Target, a HipA N-terminal domain-containing protein from Gammaproteobacteria: MVKQLRVLMNGESVGLFTKEPSGAHSFQYGEDWLNSNKSRPISLSIPLRREPYRGDIVINFFDNLLPDNPQVRDRIVARYGAKTKQPFDLLEKIGRDSVGAITLIPEGEPIPEFKGIIATELSLIK

Starting binder, a 124-residue nanobody: EVQLVESGGGLVQPGGSLRLSCAASGRITNINAMGWYRQAPGKGRELVAGIYVKRNKIGYADSVKGRFTISRDNAKNTLYLQMNSLRPEDTAVYYCAFELREKSGDLFYNTIYWGQGTLVTVSS

Structure prediction before any mutation:
Amino acid sequence: MVKQLRVLMNGESVGLFTKEPSGAHSFQYGEDWLNSNKSRPISLSIPLRREPYRGDIVINFFDNLLPDNPQVRDRIVARYGAKTKQPFDLLEKIGRDSVGAITLIPEGEPIPEFKGIIATELSLIK
Amino acid sequence: EVQLVESGGGLVQPGGSLRLSCAASGRITNINAMGWYRQAPGKGRELVAGIYVKRNKIGYADSVKGRFTISRDNAKNTLYLQMNSLRPEDTAVYYCAFELREKSGDLFYNTIYWGQGTLVTVSS
């Protein structure tokens, strides 16, 4: 089953982060974003282009948005029901709670009106 | 707040050289990448050259390979772009960018800070 997260930057849809049944991960900028005079890359490591990005460049970017501490990642799995500790599976559960420019919304889900709840819950665990 | 100040732009003849500098000030920690982008009128910003700190790599756009050299001074948080053999198609506003990894609670995010831009004009 193909799974997708819509990637938003400062509230604007910029592309799709995709997990294929094989386990392959990709990111592709949206055509509307690429044609916009507002277009900016999501990372200096991921320049604007029409072709999808695959492999480590994608995984490393999204992993960099997650906690470094393995115990915090374990808590995300336990609290929010993530399938694994891999970036896609964690961000599927917590990526909608933006603390910076990037928000990840599962395809077919609405953009949330309130943010910060997940980050607060993780920081309050004693 | 991080601030980036570019300098070194100007008018130059084809075949000439310019050296751009970008001084970063403020709290500069956890740098993911630094780079130079350019924007010609009516176009989006395109990558020129980047230093990818976490991957220990330097990259160039094909159009500038062999002519431009990116470098940094870690002690001064300064980024440079040496531009040689300049061509009219290199005319653009050049922007410095730093990407930092920042933290709020247990969550991380990347912030790209952009400079104001410096104009490079290559014409007879």

The starting site ran from target Arg40–Pro47, met by the binder's framework and CDR loops, to target Asn64–Val72, Val99, Gly100 and Ala119, met by CDR3. Numbering is sequential along each chain, not by an antibody scheme. All structures and binding outcomes here were computed, and none was measured. Each step changed the best design so far, called the reference.

## Step 1: positions 99 and 106

Glu99→Leu/Asp106→Phe changed two CDR3 acids. Glu99 had hydrogen-bonded to target Ser43 and the Leu44 backbone, while Asp106 lay against target Val72. The mutant's predicted binding looked like a long step backward. No reliable complex emerged. Leucine's side chain cannot make those hydrogen bonds, a plausible cost, though Phe106 may have contributed.

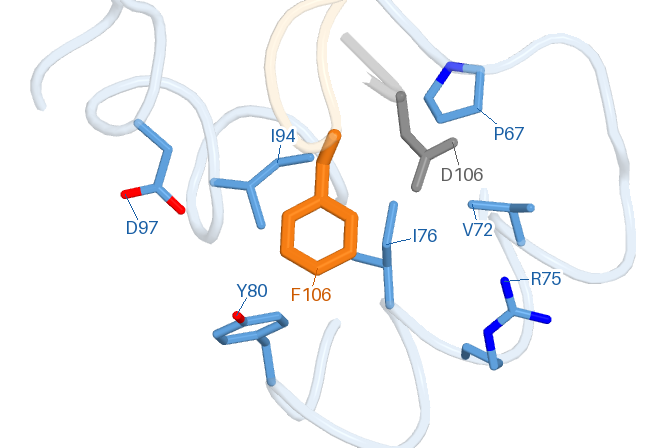
Asp106→Phe near target Pro67, Val72 and Ile76, with the old side chain gray, the new one orange and target residues blue. Throughout, dashed lines are the polar contacts of just the one model drawn; the description keeps to bonds found in a majority of the models.

## Step 2: positions 52, 97 and 109

Tyr52→Met/Ala97→Pro/Tyr109→Ile altered CDR2's contact with target Leu44 and Ser45, and CDR3's contacts with target Leu44 (from Ala97) and Val99 and Gly100 (from Tyr109). Benchmarked against the reference, the variant ranked far lower for predicted binding. Its placement was uncertain. Proline removes a backbone hydrogen-bond donor and may have distorted the base of CDR3.

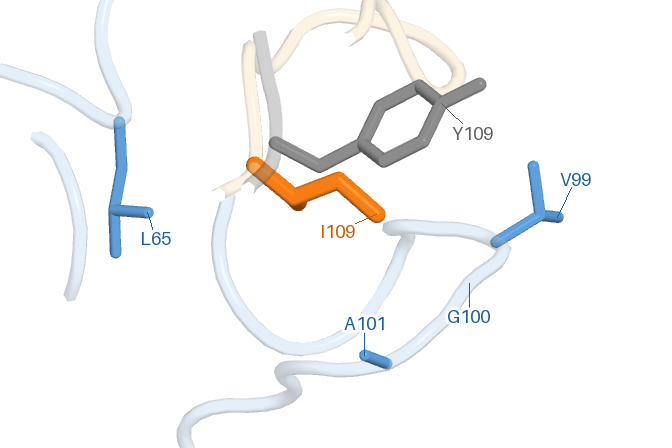
Tyr109→Ile beside target Val99 and Gly100.

## Step 3: positions 52, 106 and 109

Tyr52→His/Asp106→Gln/Tyr109→Ile revisited the residues touching target Leu44 and Ser45, Val72, and Val99 and Gly100, respectively. With these changes, the binder was expected to bind much less tightly. It found no convincing pose. Ile109 recurred from step 2, so its branching near the backbone may fit poorly, but it was never tested alone.

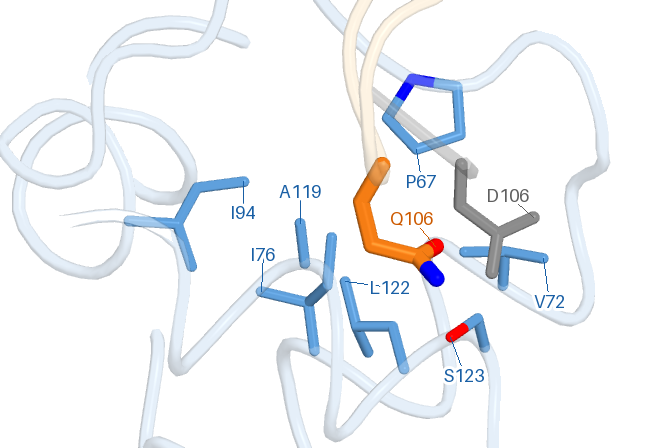
Asp106→Gln overlaid on the reference pose, near target Pro67 and Val72.

## Step 4: positions 34, 106 and 108

Met34→Val/Asp106→Gly/Phe108→Tyr changed a CDR1 residue that grazed target Leu44, and CDR3 residues resting on target Val72 and on Pro67 and Asp68. The computed verdict was improved binding, and this became the reference. Gly106 formed a backbone-to-backbone hydrogen bond with target Ala119, Tyr108 lay against target Leu65 and Pro67, and Val34 stayed marginal. Glycine's flexibility may have let the loop reach the Ala119 helix.

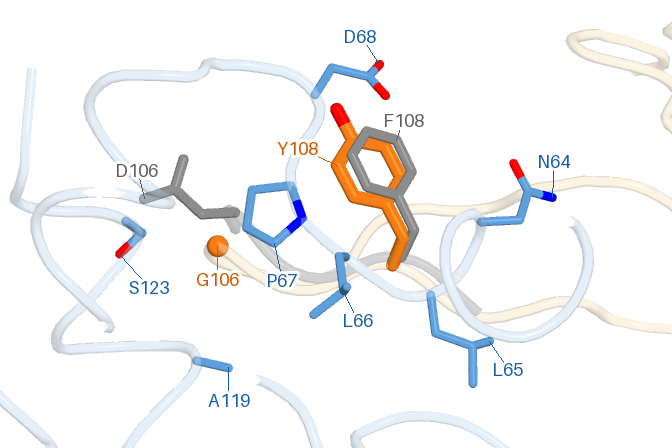
Phe108→Tyr/Asp106→Gly with target Leu65, Pro67 and Ala119.

## Step 5: positions 54, 102 and 110

In Lys54→Arg/Glu102→Arg/Asn110→Leu, only CDR3's Asn110 had a steady partner, hydrogen-bonding to target Asn64. The changes rendered the modelled binder stickier toward the target and were kept. CDR2's Arg54 now bonded to Asn64, Leu110 packed against target Phe61 and Asn64, and Arg102 made no lasting contact. Tyr108 gained hydrogen bonds to target Asp68 and the Leu65 backbone, while Arg101 lost one to Asn64. Covering Phe61 with a nonpolar side chain, while arginine satisfied Asn64, plausibly helped.

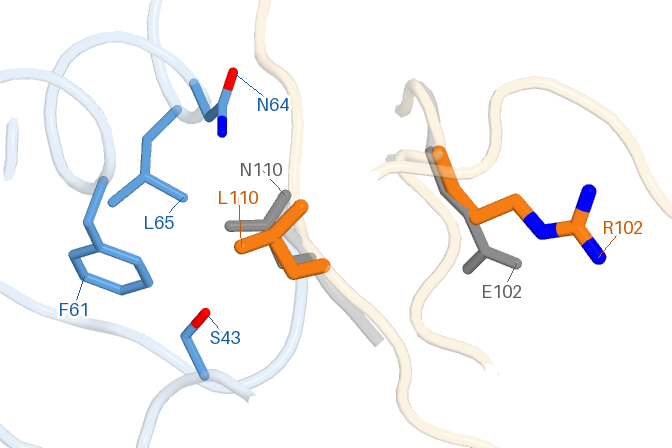
Asn110→Leu/Glu102→Arg with target Phe61 and Asn64.

## Step 6: positions 107, 108 and 110

Leu107→Val/Tyr108→Trp/Leu110→Tyr resized three CDR3 residues. Leu107 had touched target Pro67, Val99, Ala119 and Leu122; Tyr108, target Leu65, Pro67 and Asp68; and Leu110, target Phe61 and Asn64. The variant was expected to fall far short of the reference in binding. No dependable pose was found. Valine may have reached too little of the surface while the larger rings crowded it.

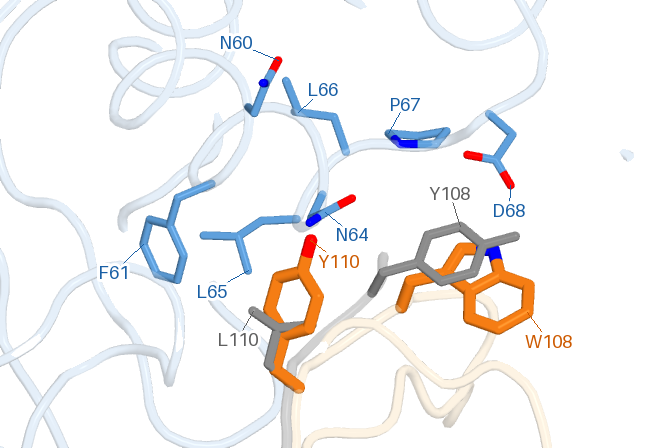
Tyr108→Trp/Leu110→Tyr overlaid on the reference pose, near target Phe61, Leu65 and Pro67.

## Step 7: positions 52 and 104

Tyr52→Asp/Ser104→Gly removed side chains touching target Ser45 and Val99, respectively. In the prediction, the mutant looked like an improvement, and it became the reference. Asp52 had no steady partner, and Gly104 only brushed target Val99 and Ala119. Elsewhere, Arg54 gained a salt bridge to target Asp68, and Arg55 gained one to target Asp63 plus a hydrogen bond to Asn60. A few contacts lapsed, including Tyr108's bond to Asp68. The benefit seemed indirect, perhaps from CDR2 settling closer to the acidic patch.

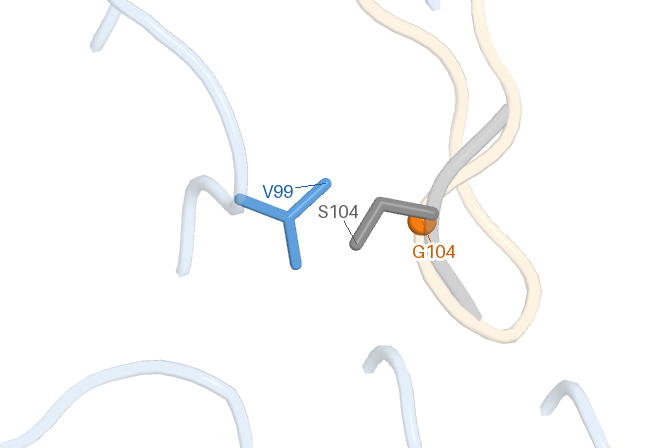
Ser104→Gly beside target Val99.

## Step 8: positions 32, 55 and 101

Asn32→Ser/Arg55→Asn/Arg101→Ala changed a CDR1 residue skimming target Asn64, and two arginines. Arg55 had engaged target Asn60, Asp63 and Asn64; Arg101 had bonded to the target's Asn64 and Leu66 backbone and paired with Asp68. Against the reference, the variant ranked far lower for predicted binding. The model could not place it reliably, probably because two positive charges facing target acids were gone.

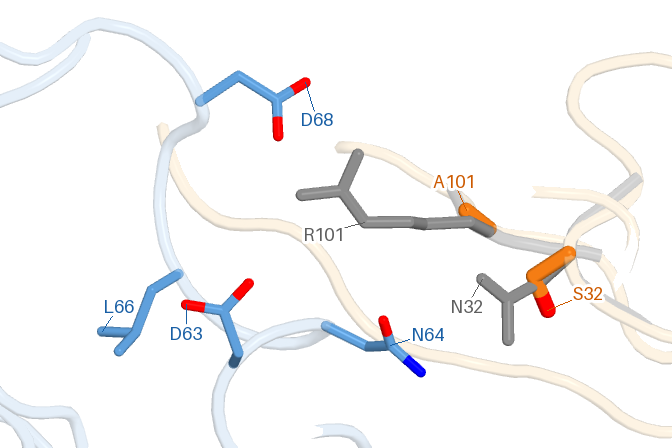
Arg101→Ala/Asn32→Ser overlaid on the reference pose, near target Asn64, Leu66 and Asp68.

## Step 9: positions 101, 107 and 109

Arg101→Ser/Leu107→Thr/Tyr109→Phe altered the arginine paired with target Asp68, the leucine on target Pro67, Ala119 and Leu122, and the tyrosine over target Val99 and Gly100. The binder was expected to bind much less tightly. No trustworthy complex formed. Serine lacks arginine's reach and charge, and threonine is smaller and more polar than leucine, so either could have mattered.

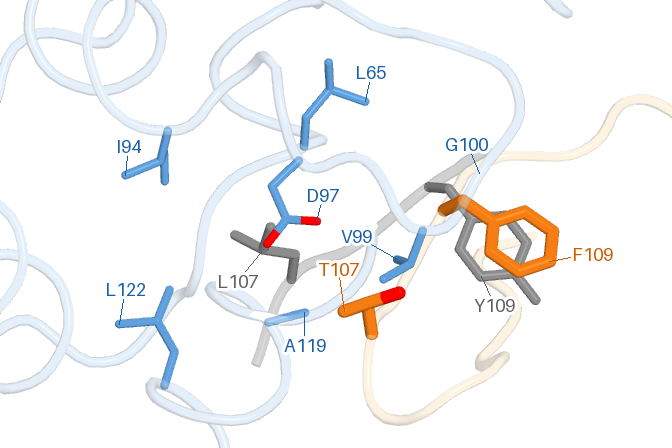
Leu107→Thr/Tyr109→Phe overlaid on the reference pose, near target Val99, Ala119 and Leu122.

## Step 10: positions 34, 106 and 108

Val34→Met/Gly106→Asp/Tyr108→Phe reversed step 4. Val34 had grazed target Leu44, Gly106 had bonded to target Ala119, and Tyr108 had lain along target Leu65–Pro67. The computed verdict was sharply reduced binding. Met34 and Phe108 kept their predecessors' contacts, but Asp106 lost the Ala119 bond, and Leu107 slid from target Pro67, Ala119 and Leu122 to Ile94 and Ser98. That pointed toward position 106 without isolating it.

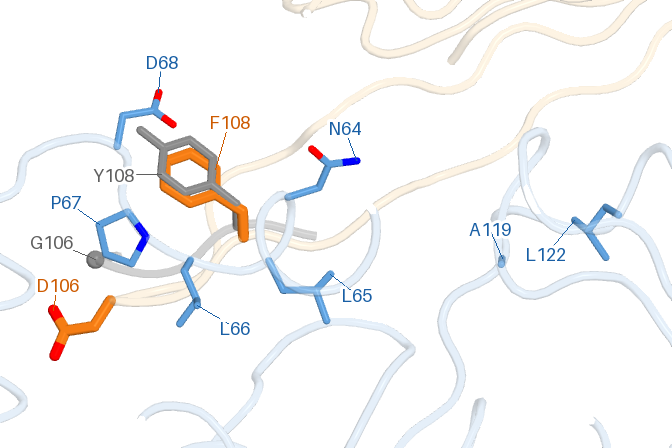
Tyr108→Phe/Gly106→Asp with target Leu65, Pro67 and Ala119.

## Step 11: positions 54, 101 and 104

Arg54→Lys/Arg101→Lys/Gly104→Trp replaced both arginines bonded to target Asn64 and Asp68, and a glycine brushing target Val99 and Ala119. The changes left the modelled binder far less sticky toward the target. Its pose was unresolved. Lysine keeps the charge but spans fewer hydrogen-bond partners, and tryptophan may also have hindered the loop.

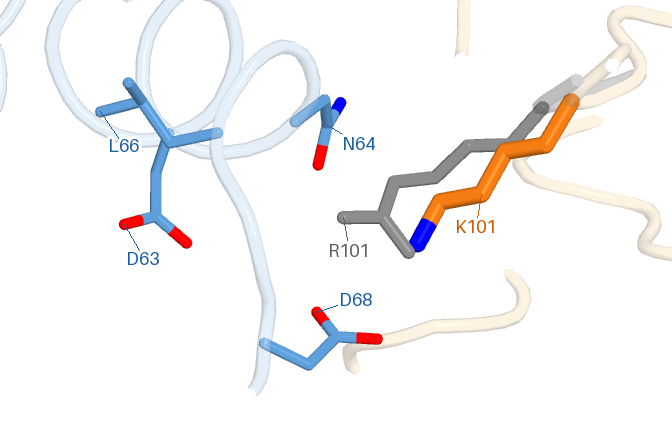
Arg101→Lys overlaid on the reference pose, near target Asn64, Leu66 and Asp68.

## Step 12: positions 105 and 109

Gly105→Leu/Tyr109→Met changed CDR3 residues lightly touching target Ala119 and Ser123, and covering target Val99 and Gly100. The variant was expected to roughly equal the reference in binding, and was not adopted. Leu105 bonded backbone-to-backbone with target Val99 and packed against Val99, Phe114 and Ala119; Met109 retained only Gly100. Gly106 lost its Ala119 bond, and Leu107 shifted toward target Leu91, Ile94 and Ser98. Gains and losses apparently cancelled.

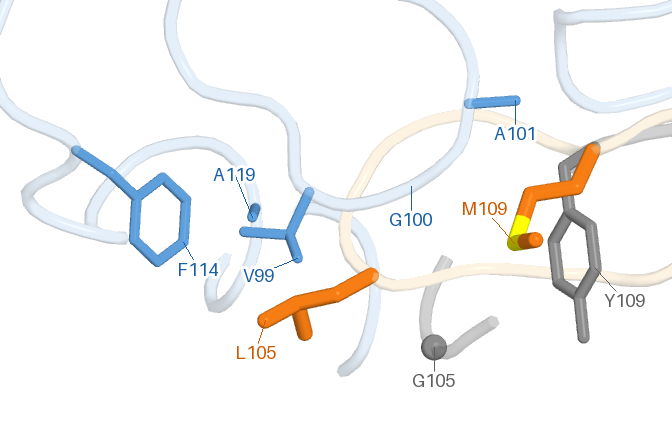
Gly105→Leu/Tyr109→Met near target Val99, Gly100 and Phe114, with the old binder overlaid on the new pose.

## Step 13: positions 34, 54 and 101

Val34→Asn/Arg54→Pro/Arg101→Lys changed the residue grazing target Leu44 and the two arginines sharing target Asn64 and Asp68. Predicted binding took a large step backward. Asn34 remained marginal, and Pro54 had no steady contact. Lys101 still engaged Asn64 and Asp68 but missed the target's Leu66 backbone, while Arg55 lost target Asp63 and Asn64. A thinner polar network was the likely cause.

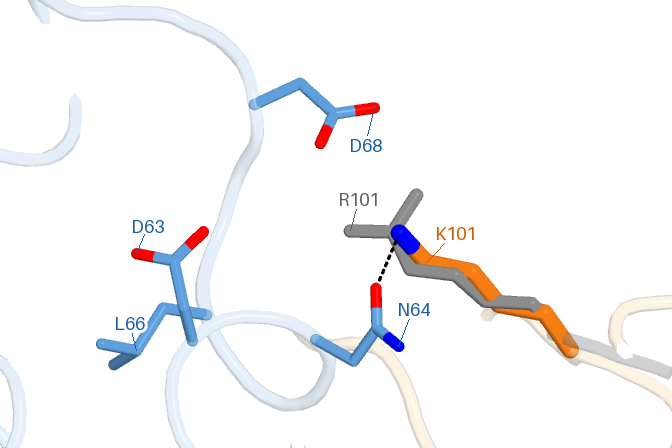
Arg101→Lys with target Asn64, Leu66 and Asp68.

## Step 14: positions 101, 106 and 107

Arg101→Lys/Gly106→Thr/Leu107→Trp changed the CDR3 residues holding target Asp68, the Ala119 backbone, and the Pro67, Ala119 and Leu122 surface. Compared with the reference, the variant ranked much lower for predicted binding. No credible pose emerged. Threonine restricts the backbone and tryptophan needs more room, either of which might have compounded the loss of arginine.

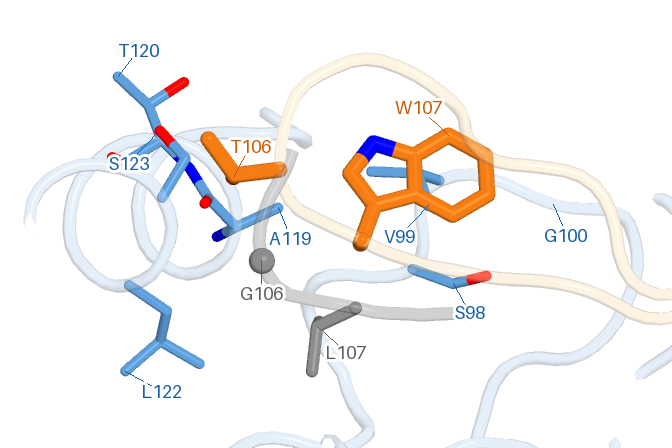
Leu107→Trp/Gly106→Thr overlaid on the reference pose, near target Ala119 and Leu122.

## Step 15: positions 54, 107 and 108

Arg54→Lys/Leu107→Val/Tyr108→Leu altered contacts with target Asn64 and Asp68; Pro67, Ala119 and Leu122; and Leu65–Pro67, respectively. The binder was expected to bind far less tightly. Its position on the target was uncertain. Earlier designs had docked with Lys54, so the two smaller CDR3 side chains seemed likelier causes.

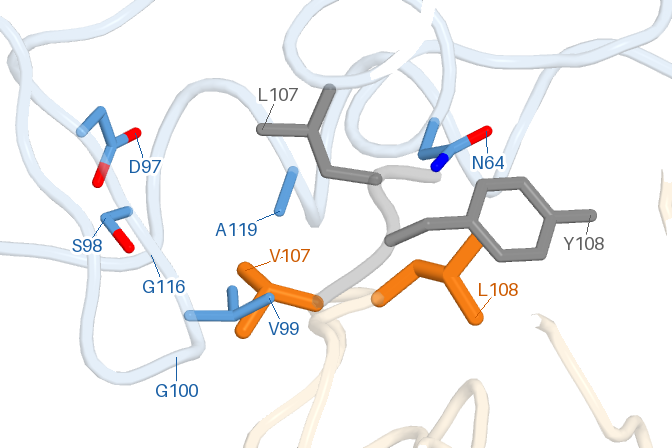
Leu107→Val/Tyr108→Leu overlaid on the reference pose, near target Asn64, Val99 and Ala119.

## Step 16: positions 101 and 112

Arg101→Tyr/Ile112→Thr changed the partner of target Asn64, Leu66 and Asp68, and a CDR3 residue resting on target Ser43 and Leu44. The computed verdict was greatly reduced binding. No well-defined complex resulted. Tyrosine cannot form the salt bridge, and threonine would probably cover Leu44 less well.

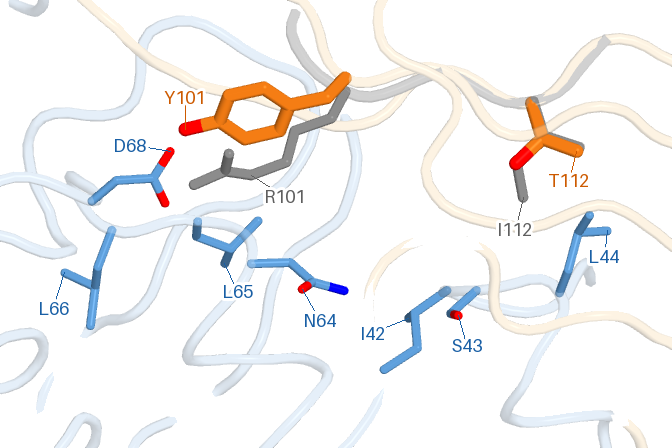
Arg101→Tyr/Ile112→Thr overlaid on the reference pose, near target Leu44, Asn64 and Asp68.

## Step 17: positions 32, 35 and 105

Asn32→Tyr/Gly35→Tyr/Gly105→Trp put large rings at positions that only skimmed the target, at Asn64, at Leu44, and at Ala119 and Ser123. This made the modelled binder much less sticky toward the target. It lacked a reliable pose. Crowding was plausible, though the contacts did not show where, and position 105 had tolerated leucine.

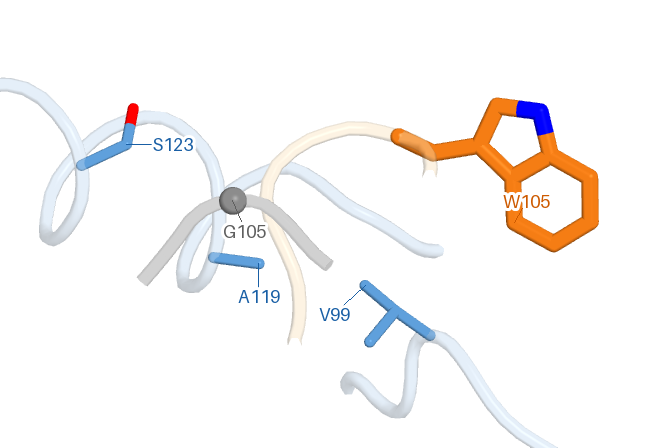
Gly105→Trp overlaid on the reference pose, near target Val99, Ala119 and Ser123.

## What the target wants

The best design came from step 7 and carried Met34→Val/Tyr52→Asp/Lys54→Arg/Glu102→Arg/Ser104→Gly/Asp106→Gly/Phe108→Tyr/Asn110→Leu. Its interface was confidently modelled, and its predicted binding ranked far above the start.

Final binder: EVQLVESGGGLVQPGGSLRLSCAASGRITNINAVGWYRQAPGKGRELVAGIDVRRNKIGYADSVKGRFTISRDNAKNTLYLQMNSLRPEDTAVYYCAFELRRKGGGLYYLTIYWGQGTLVTVSS

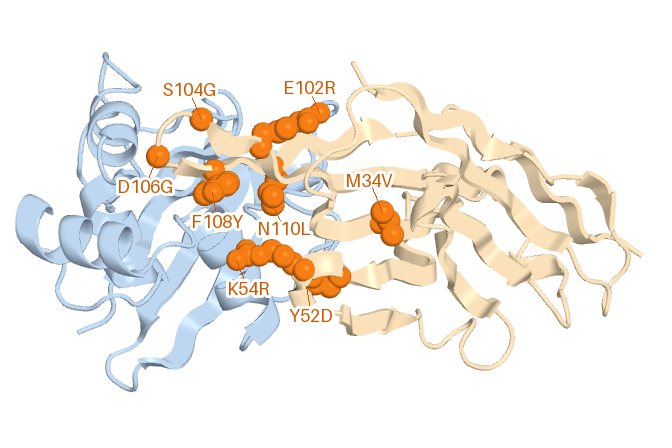
The final complex, with the target pale blue, the binder pale orange and side chains that differ from the start as orange spheres.

The predictions favored arginines at binder positions 54, 55 and 101, pairing with target Asp63 and Asp68 and hydrogen-bonding around Asn60, Asn64 and Leu66. In CDR3 they favored glycine at 106 against the target's Ala119 backbone, leucine at 107 on Pro67, Ala119 and Leu122, an aromatic ring at 108 along Leu65–Pro67, and leucine at 110 on Phe61. Target Leu44 stayed covered by binder Tyr37, Ala97, Ile112 and Trp114, with Glu99 hydrogen-bonding to its backbone and to Ser43.

The predictions disfavored replacing Arg101, even with lysine, resizing Leu107, giving up Gly106, and adding large rings at lightly touching positions. Because changes always came in groups, each single-position preference remains an inference.